# Side-chain swaps in a minibinder against MraZ

The target was MraZ, a transcriptional regulator from Prevotellaceae; the sequence used may represent one domain of the protein. Its binding site combined a largely hydrophobic helical surface with neighbouring strands and loops bearing charged and aromatic side chains.

Target sequence: MRFLGNIEAKIDTKGRAFLPAQFRKKLVHGEEDSLVLRQDIFERTLVLYPEPVWNDLMDELRGRLSRWDRAQQMVYRTFVSGVTYVSMDSNGRILIPRDFLETVGIKQSLRFVGMGDTIEIWACQASDSLPIMEKNEFAEALEQLMSSKDSQLE

Starting minibinder, 92 residues: GPLERRQARLRALFATLYERAPPSLKERIRETERALVGDENLTVEEVVDGFKALLSAARGNEPFMMILMEALIKSLEAVVLEKKERAEEAAQ

Modelled complex:
């Protein structure tokens, strides 16, 4: 439960946004210098991973995919080639590459959504706009249920 | 509890996957969903094995194979999250 919450933030003209303090305090020392950012295929969103979390997932996948055919290995390589590293600066900001911002439609502000071990990054202009992403907001509502806000919903 | 939350995450993922799937694969996706969601002690190996079968069935459909890879990653995240939630409950 490292990352829980739904927090709006501004983005500056260089593409930097403050990582919310409740997420920053959950980073283990060294993780702030090595974060993994990728584009989500299901949703117009970005996913931010501490590198150890990303590496653990890839280790589980890589060890099992070696038993698969060549086409599946090609899909795996294509998938991992689409991620990038970002780091948090001394002021607590991460620099999001321009092409990632454009793909998701982030302009002046964005929304960080904690998903447990990962953080999703959404465009703020998507408040009522998510008819194509309403099924994806389904996952956000589920994440809110898993945060400490309402454990009685079960 | 953690099991029910993982099941809900998987159902949401498979709903999205089903919507995006070519018609010829929709029944296989439902079958995989039932198998993975119904497994009370789901492991990362079982998740990968389920998605290996879907990837094989989707051979030649590169765009949908990428969508399957996304769903695989998110399903692994859901299982890892469940394990951490159970560990936190046990530590109380």

At the start, binder helix 4 lay across target Leu57, Leu61, Val75 and Phe79. Helix 1 met the target loop carrying Phe42, and helix 3 ran beside target Arg64. Every structure and outcome described here came from computational prediction, not from measurement. Each mutant was made from the running best, initially the starting design, and compared with it.

## Arginine 9 to valine and leucine 72 to phenylalanine

This mutant ranked far worse than the start and was dropped. Binder Arg9, in helix 1, had only grazed target Met115, while Leu72, in helix 4, had rested on target Leu61. The mutant could not be placed reliably on the target, so there were no new contacts to interpret, and neither swap could be blamed alone.

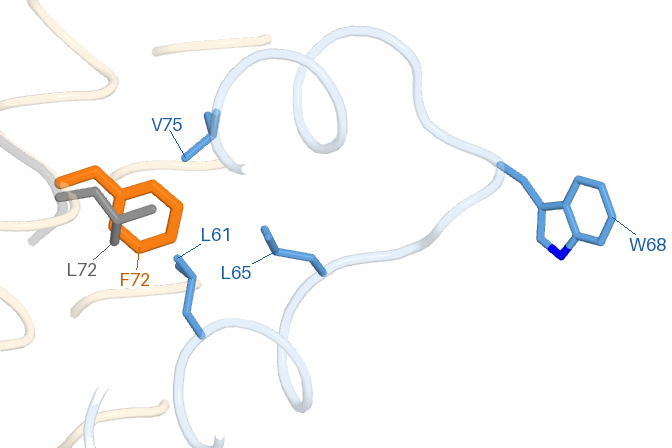
Leucine 72 to phenylalanine, with the old side chain gray, the new one orange, and target Leu61, Leu65, Trp68 and Val75 blue. Throughout, dashed lines are the polar contacts of just the one model drawn; the description keeps to bonds found in a majority of the models.

## Serine 56 to threonine

The swap scored about level with the start and was not kept. Both side chains at this helix 3 position merely brushed target Gln72, so the added methyl group apparently found little to do.

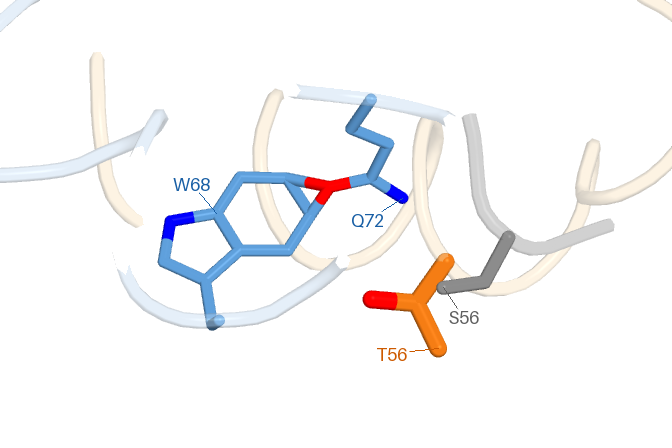
Serine 56 to threonine, beside target Trp68 and Gln72.

## Glutamate 19 to glutamine

The ranking was essentially unchanged, and the start remained the running best. Neither residue at this helix 1 position held a lasting contact with the target, which probably explained why the charge mattered little.

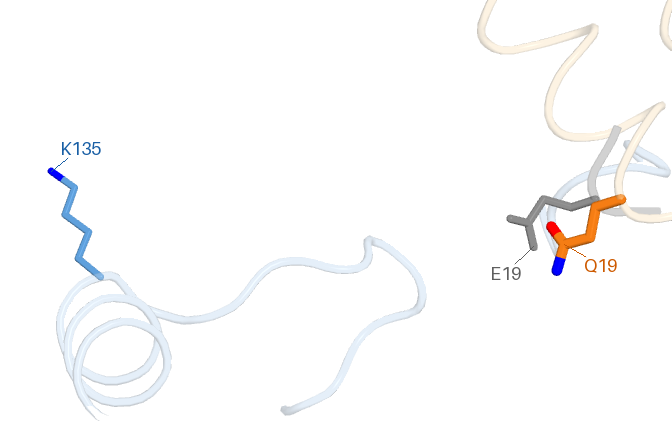
Glutamate 19 to glutamine, shown with target Lys135.

## Isoleucine 73 to phenylalanine

This mutant ranked far better and became the running best. In helix 4, Ile73 had touched target Leu61 and Phe79. Phe73 kept the contact with Phe79 and reached target Arg38, Tyr49, Trp54, Leu57 and Met58. The broad, flat ring probably filled an aromatic-lined pocket that isoleucine had left partly empty. Elsewhere, binder Lys52 gained a hydrogen bond to the backbone of target Arg64.

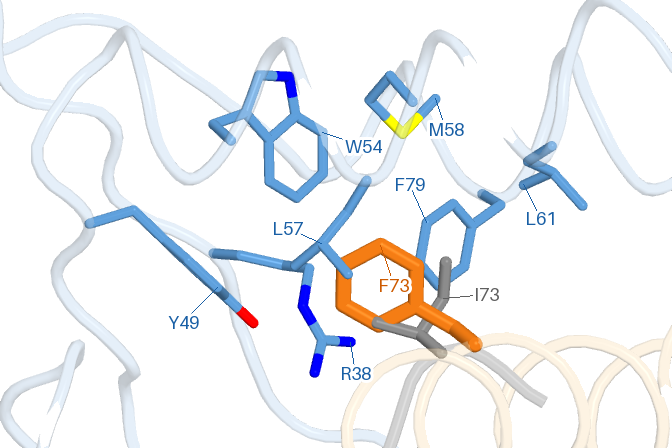
Isoleucine 73 to phenylalanine, among target Arg38, Tyr49, Trp54, Leu57, Met58, Leu61 and Phe79.

## Lysine 52 to leucine

Leucine scored below the running best, so lysine stayed. Both residues lay against target Gln72 from helix 3, but leucine had no amino group to donate a hydrogen bond to the backbone of target Arg64. Losing that bond plausibly loosened the nearby interface, where binder Met65 and Met69 also lost touch with target Ala71 and Tyr76, respectively.

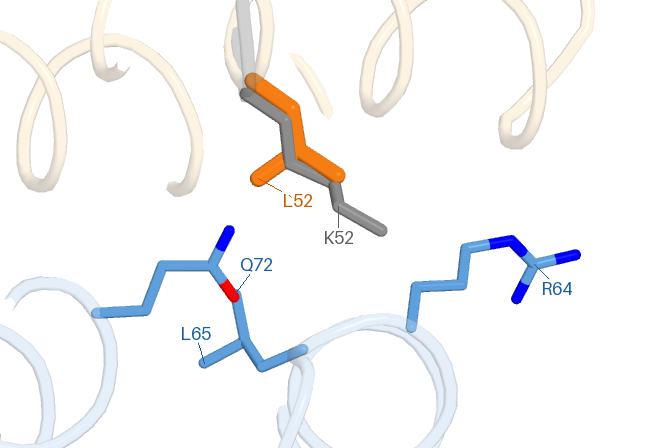
Lysine 52 to leucine, near target Arg64, Leu65 and Gln72.

## Glutamate 88 to methionine

This swap made no appreciable difference to the ranking and was set aside. Glu88, near the end of helix 4, had hydrogen-bonded to the backbone of target Met1, whereas methionine found no consistent partner. Chain ends are often mobile, so that bond may have been worth little.

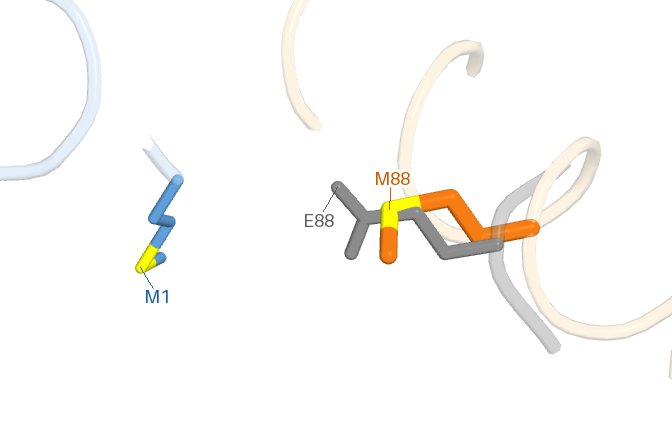
Glutamate 88 to methionine, with target Met1.

## Phenylalanine 73 to methionine

The mutant ranked far worse, and Phe73 was retained. Met73 touched target Leu57, Met58, Leu61 and Phe79 but no longer reached Arg38, Tyr49 or Trp54. Hydrophobic character alone seemed insufficient, since a flexible chain did not reproduce the fit of the rigid ring.

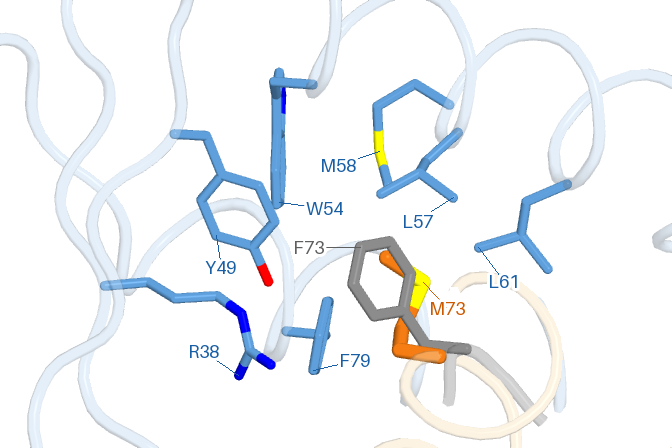
Phenylalanine 73 to methionine, among target Arg38, Tyr49, Trp54, Leu57, Met58, Leu61 and Phe79.

## Isoleucine 67 to lysine and phenylalanine 73 to valine

Together these helix 4 swaps scored below the running best and were discarded. Lys67 lay against target Phe42, as isoleucine had, while Val73 reached only target Met58 and Phe79. Loss of the ring was the likely cause, although the swaps were not separated. The contacts did not clearly explain why this pair cost less than methionine at position 73 alone.

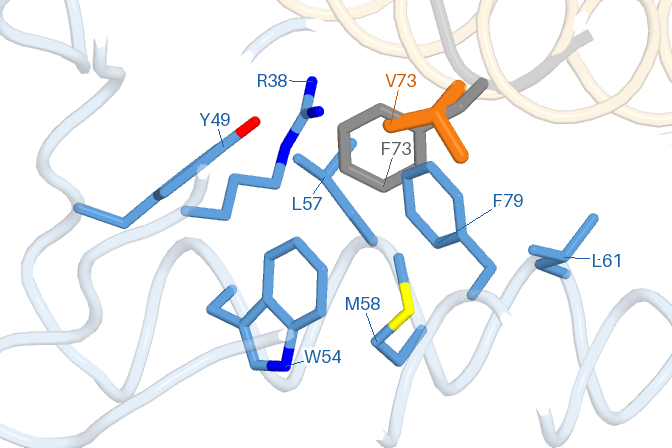
Phenylalanine 73 to valine, with target residues including Tyr49, Trp54, Met58 and Phe79.

## Leucine 13 to isoleucine and arginine 59 to lysine

This pair ranked better, and both swaps were carried forward. In helix 1, Ile13 sat against target Phe42, as leucine had. In a binder loop, Lys59 gave up the salt bridge from arginine to target Asp69 without finding a stable replacement. Meanwhile, binder Arg20 gained packing against target Phe42, and binder Lys52 against target Leu65. A subtly closer fit may have helped, but this mutant alone could not show which swap was responsible.

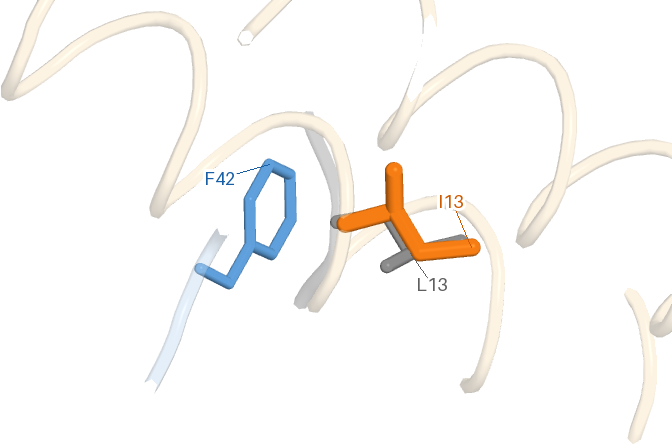
Leucine 13 to isoleucine, beside target Phe42.

## Glutamate 77 to histidine

Histidine scored above the running best and was adopted. Glu77, in helix 4, had hydrogen-bonded to target Tyr49 and leaned on target Leu57. His77 kept the Leu57 contact and bonded to target Asp117 instead. A hydrogen-bond donor probably suited that acidic neighbour better than another carboxylate did. Binder Glu45 also gained a salt bridge to target Arg64, although packing against target Met74 and Val75 thinned.

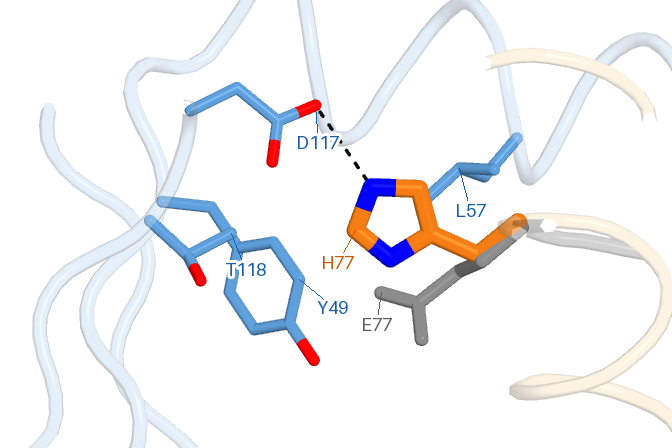
Glutamate 77 to histidine, with target Tyr49, Leu57, Asp117 and Thr118.

## Lysine 59 to arginine

Restoring arginine left the ranking about where it was, so Lys59 stayed. Lysine had only skimmed target Ala71. Arginine re-formed the salt bridge to target Asp69, while the bridge from binder Glu45 to target Arg64 disappeared. This neutral reversal suggested that Ile13 had supplied the earlier paired gain, though His77 had been added in between.

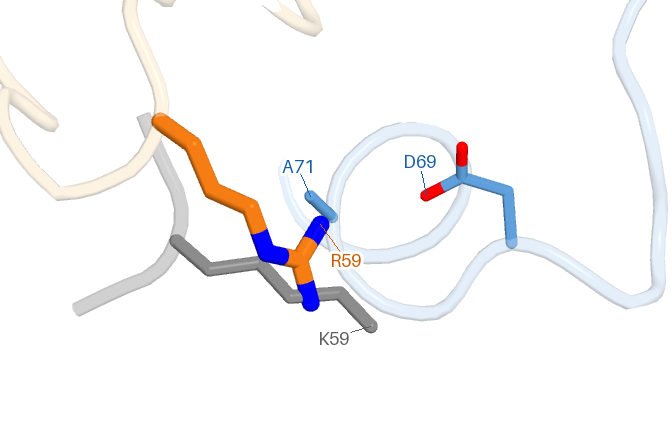
Lysine 59 to arginine, near target Asp69 and Ala71.

## Methionine 66 to tyrosine and glutamate 70 to lysine

The double mutant ranked worse and was not kept. In helix 4, Tyr66 preserved methionine's contacts with target Ile41, Thr78 and Phe79, lost Val75, and reached Phe138 and Leu142. Glu70 had paired with target Arg38 while lying close to the like-charged target Asp40; Lys70 paired with target Asp40 and Glu43 instead.

These new contacts looked reasonable locally, but the binder shifted, and its Ile13 and Thr16 came away from target Phe42. That loss may have outweighed the new salt bridges. Either swap could have caused the movement.

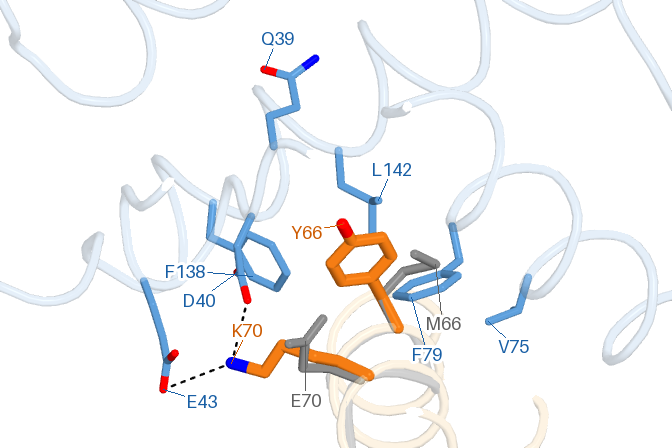
Methionine 66 to tyrosine and glutamate 70 to lysine, with the old binder laid onto the new pose near target Asp40, Glu43, Val75, Phe79, Phe138 and Leu142.

## Valine 48 to tyrosine and methionine 69 to tyrosine

This mutant scored far below the running best and was dropped. Val48, in helix 3, had rested on target Arg64. Tyr48 added packing against target Leu61 and Trp68 and hydrogen bonds to the backbone of target Glu60 and Leu61. In helix 4, Tyr69 kept methionine's contacts with target Leu61, Val75 and Phe79 but exchanged Leu65 for Tyr76.

The binder again moved, and its Arg20 and Lys52 lost their hydrogen bonds to the target backbone at Ile41 and Arg64, respectively. One or both rings were probably too bulky for the original fit.

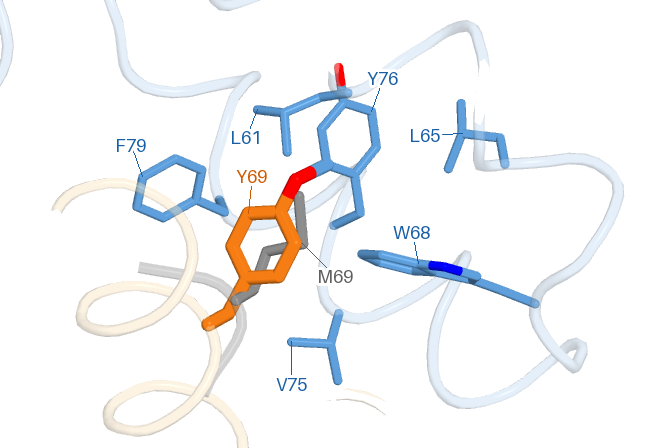
Methionine 69 to tyrosine, among target Leu61, Leu65, Trp68, Val75, Tyr76 and Phe79.

## Glutamate 45 to lysine and lysine 59 to arginine

The pair ranked on a par with the running best, which stayed in place. In helix 3, Lys45 lost glutamate's salt bridge to target Arg64 and made only glancing contact with it, while Arg59 regained its bridge to target Asp69. Since Arg59 alone had been neutral, the charge at binder position 45 appeared to matter little.

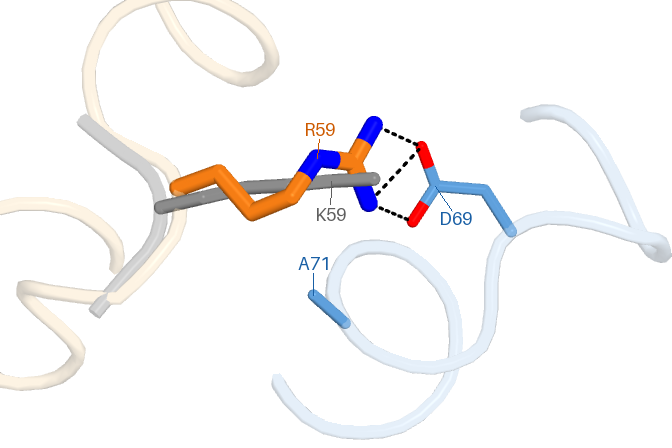
Lysine 59 to arginine, shown with target Asp69 and Ala71.

## Methionine 69 to glutamate and glutamate 70 to lysine

These swaps ranked far worse and were rejected. Binder Met69 had nestled among target Leu61, Leu65, Val75 and Phe79, and binder Glu70 had paired with target Arg38. No dependable arrangement of the mutant complex emerged. Burying a carboxylate in a hydrophobic patch would be expected to weaken binding, but Lys70 had also appeared in another lower-ranked mutant and could have contributed.

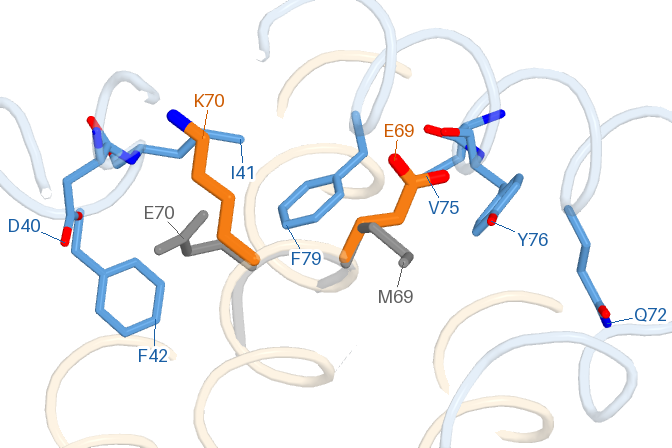
Methionine 69 to glutamate and glutamate 70 to lysine, with the mutant laid onto the earlier design's pose near target Asp40, Phe42, Val75 and Phe79.

## Glutamate 45 to aspartate

Aspartate scored much the same as glutamate and was not adopted. The shorter side chain still formed the salt bridge to target Arg64, at a binder position that had already tolerated charge reversal.

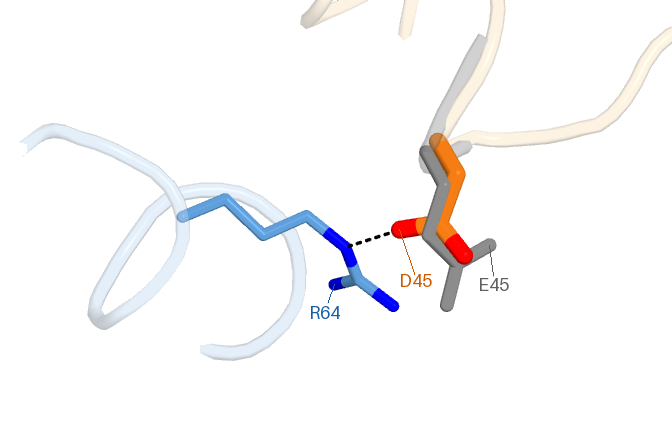
Glutamate 45 to aspartate, beside target Arg64.

## The final design and what the predictions favored

The overall best design ranked far better than the start and had a confidently predicted interface. It carried leucine 13 to isoleucine, arginine 59 to lysine, isoleucine 73 to phenylalanine and glutamate 77 to histidine.

Final sequence: GPLERRQARLRAIFATLYERAPPSLKERIRETERALVGDENLTVEEVVDGFKALLSAAKGNEPFMMILMEALFKSLHAVVLEKKERAEEAAQ

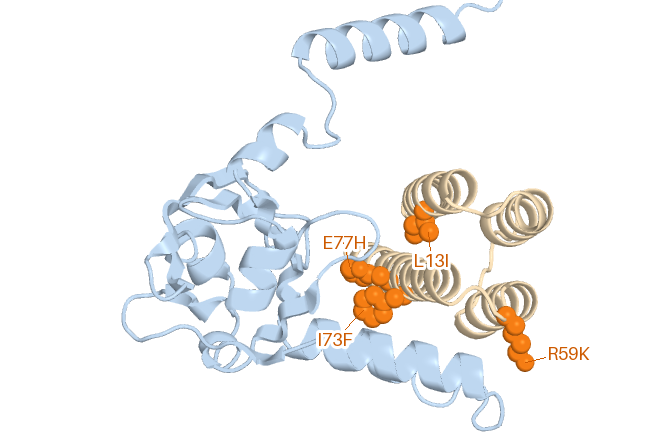
The whole final complex, with the target pale blue, the binder pale orange, and side chains that differ from the start as orange spheres.

Above all, the predictions favored an aromatic ring at binder position 73, where phenylalanine met target Tyr49, Trp54 and Phe79. They also favored histidine at 77, facing target Asp117, and lysine at 52, reaching the backbone of target Arg64. Flexible, hydrophobic methionines at 66 and 69 covered target Val75 and Phe79, and Glu70 paired with target Arg38, although these binder positions were changed only in pairs. In helix 1, Ile13, Thr16 and Arg20 held the target's Phe42 loop, with isoleucine probably preferred over leucine.

Binder positions 19, 45, 56, 59 and 88 tolerated the swaps tried, even when a salt bridge or hydrogen bond was lost. The predictions disfavored the nonaromatic residues tried at 73 and leucine at 52. With less certainty about the individual swaps, they also disfavored pairs that put bulky rings at 48, 66, 69 or 72, a negative charge at 69, or lysine at 70. New local contacts did not compensate when the binder shifted and lost part of its hold on the target's loops.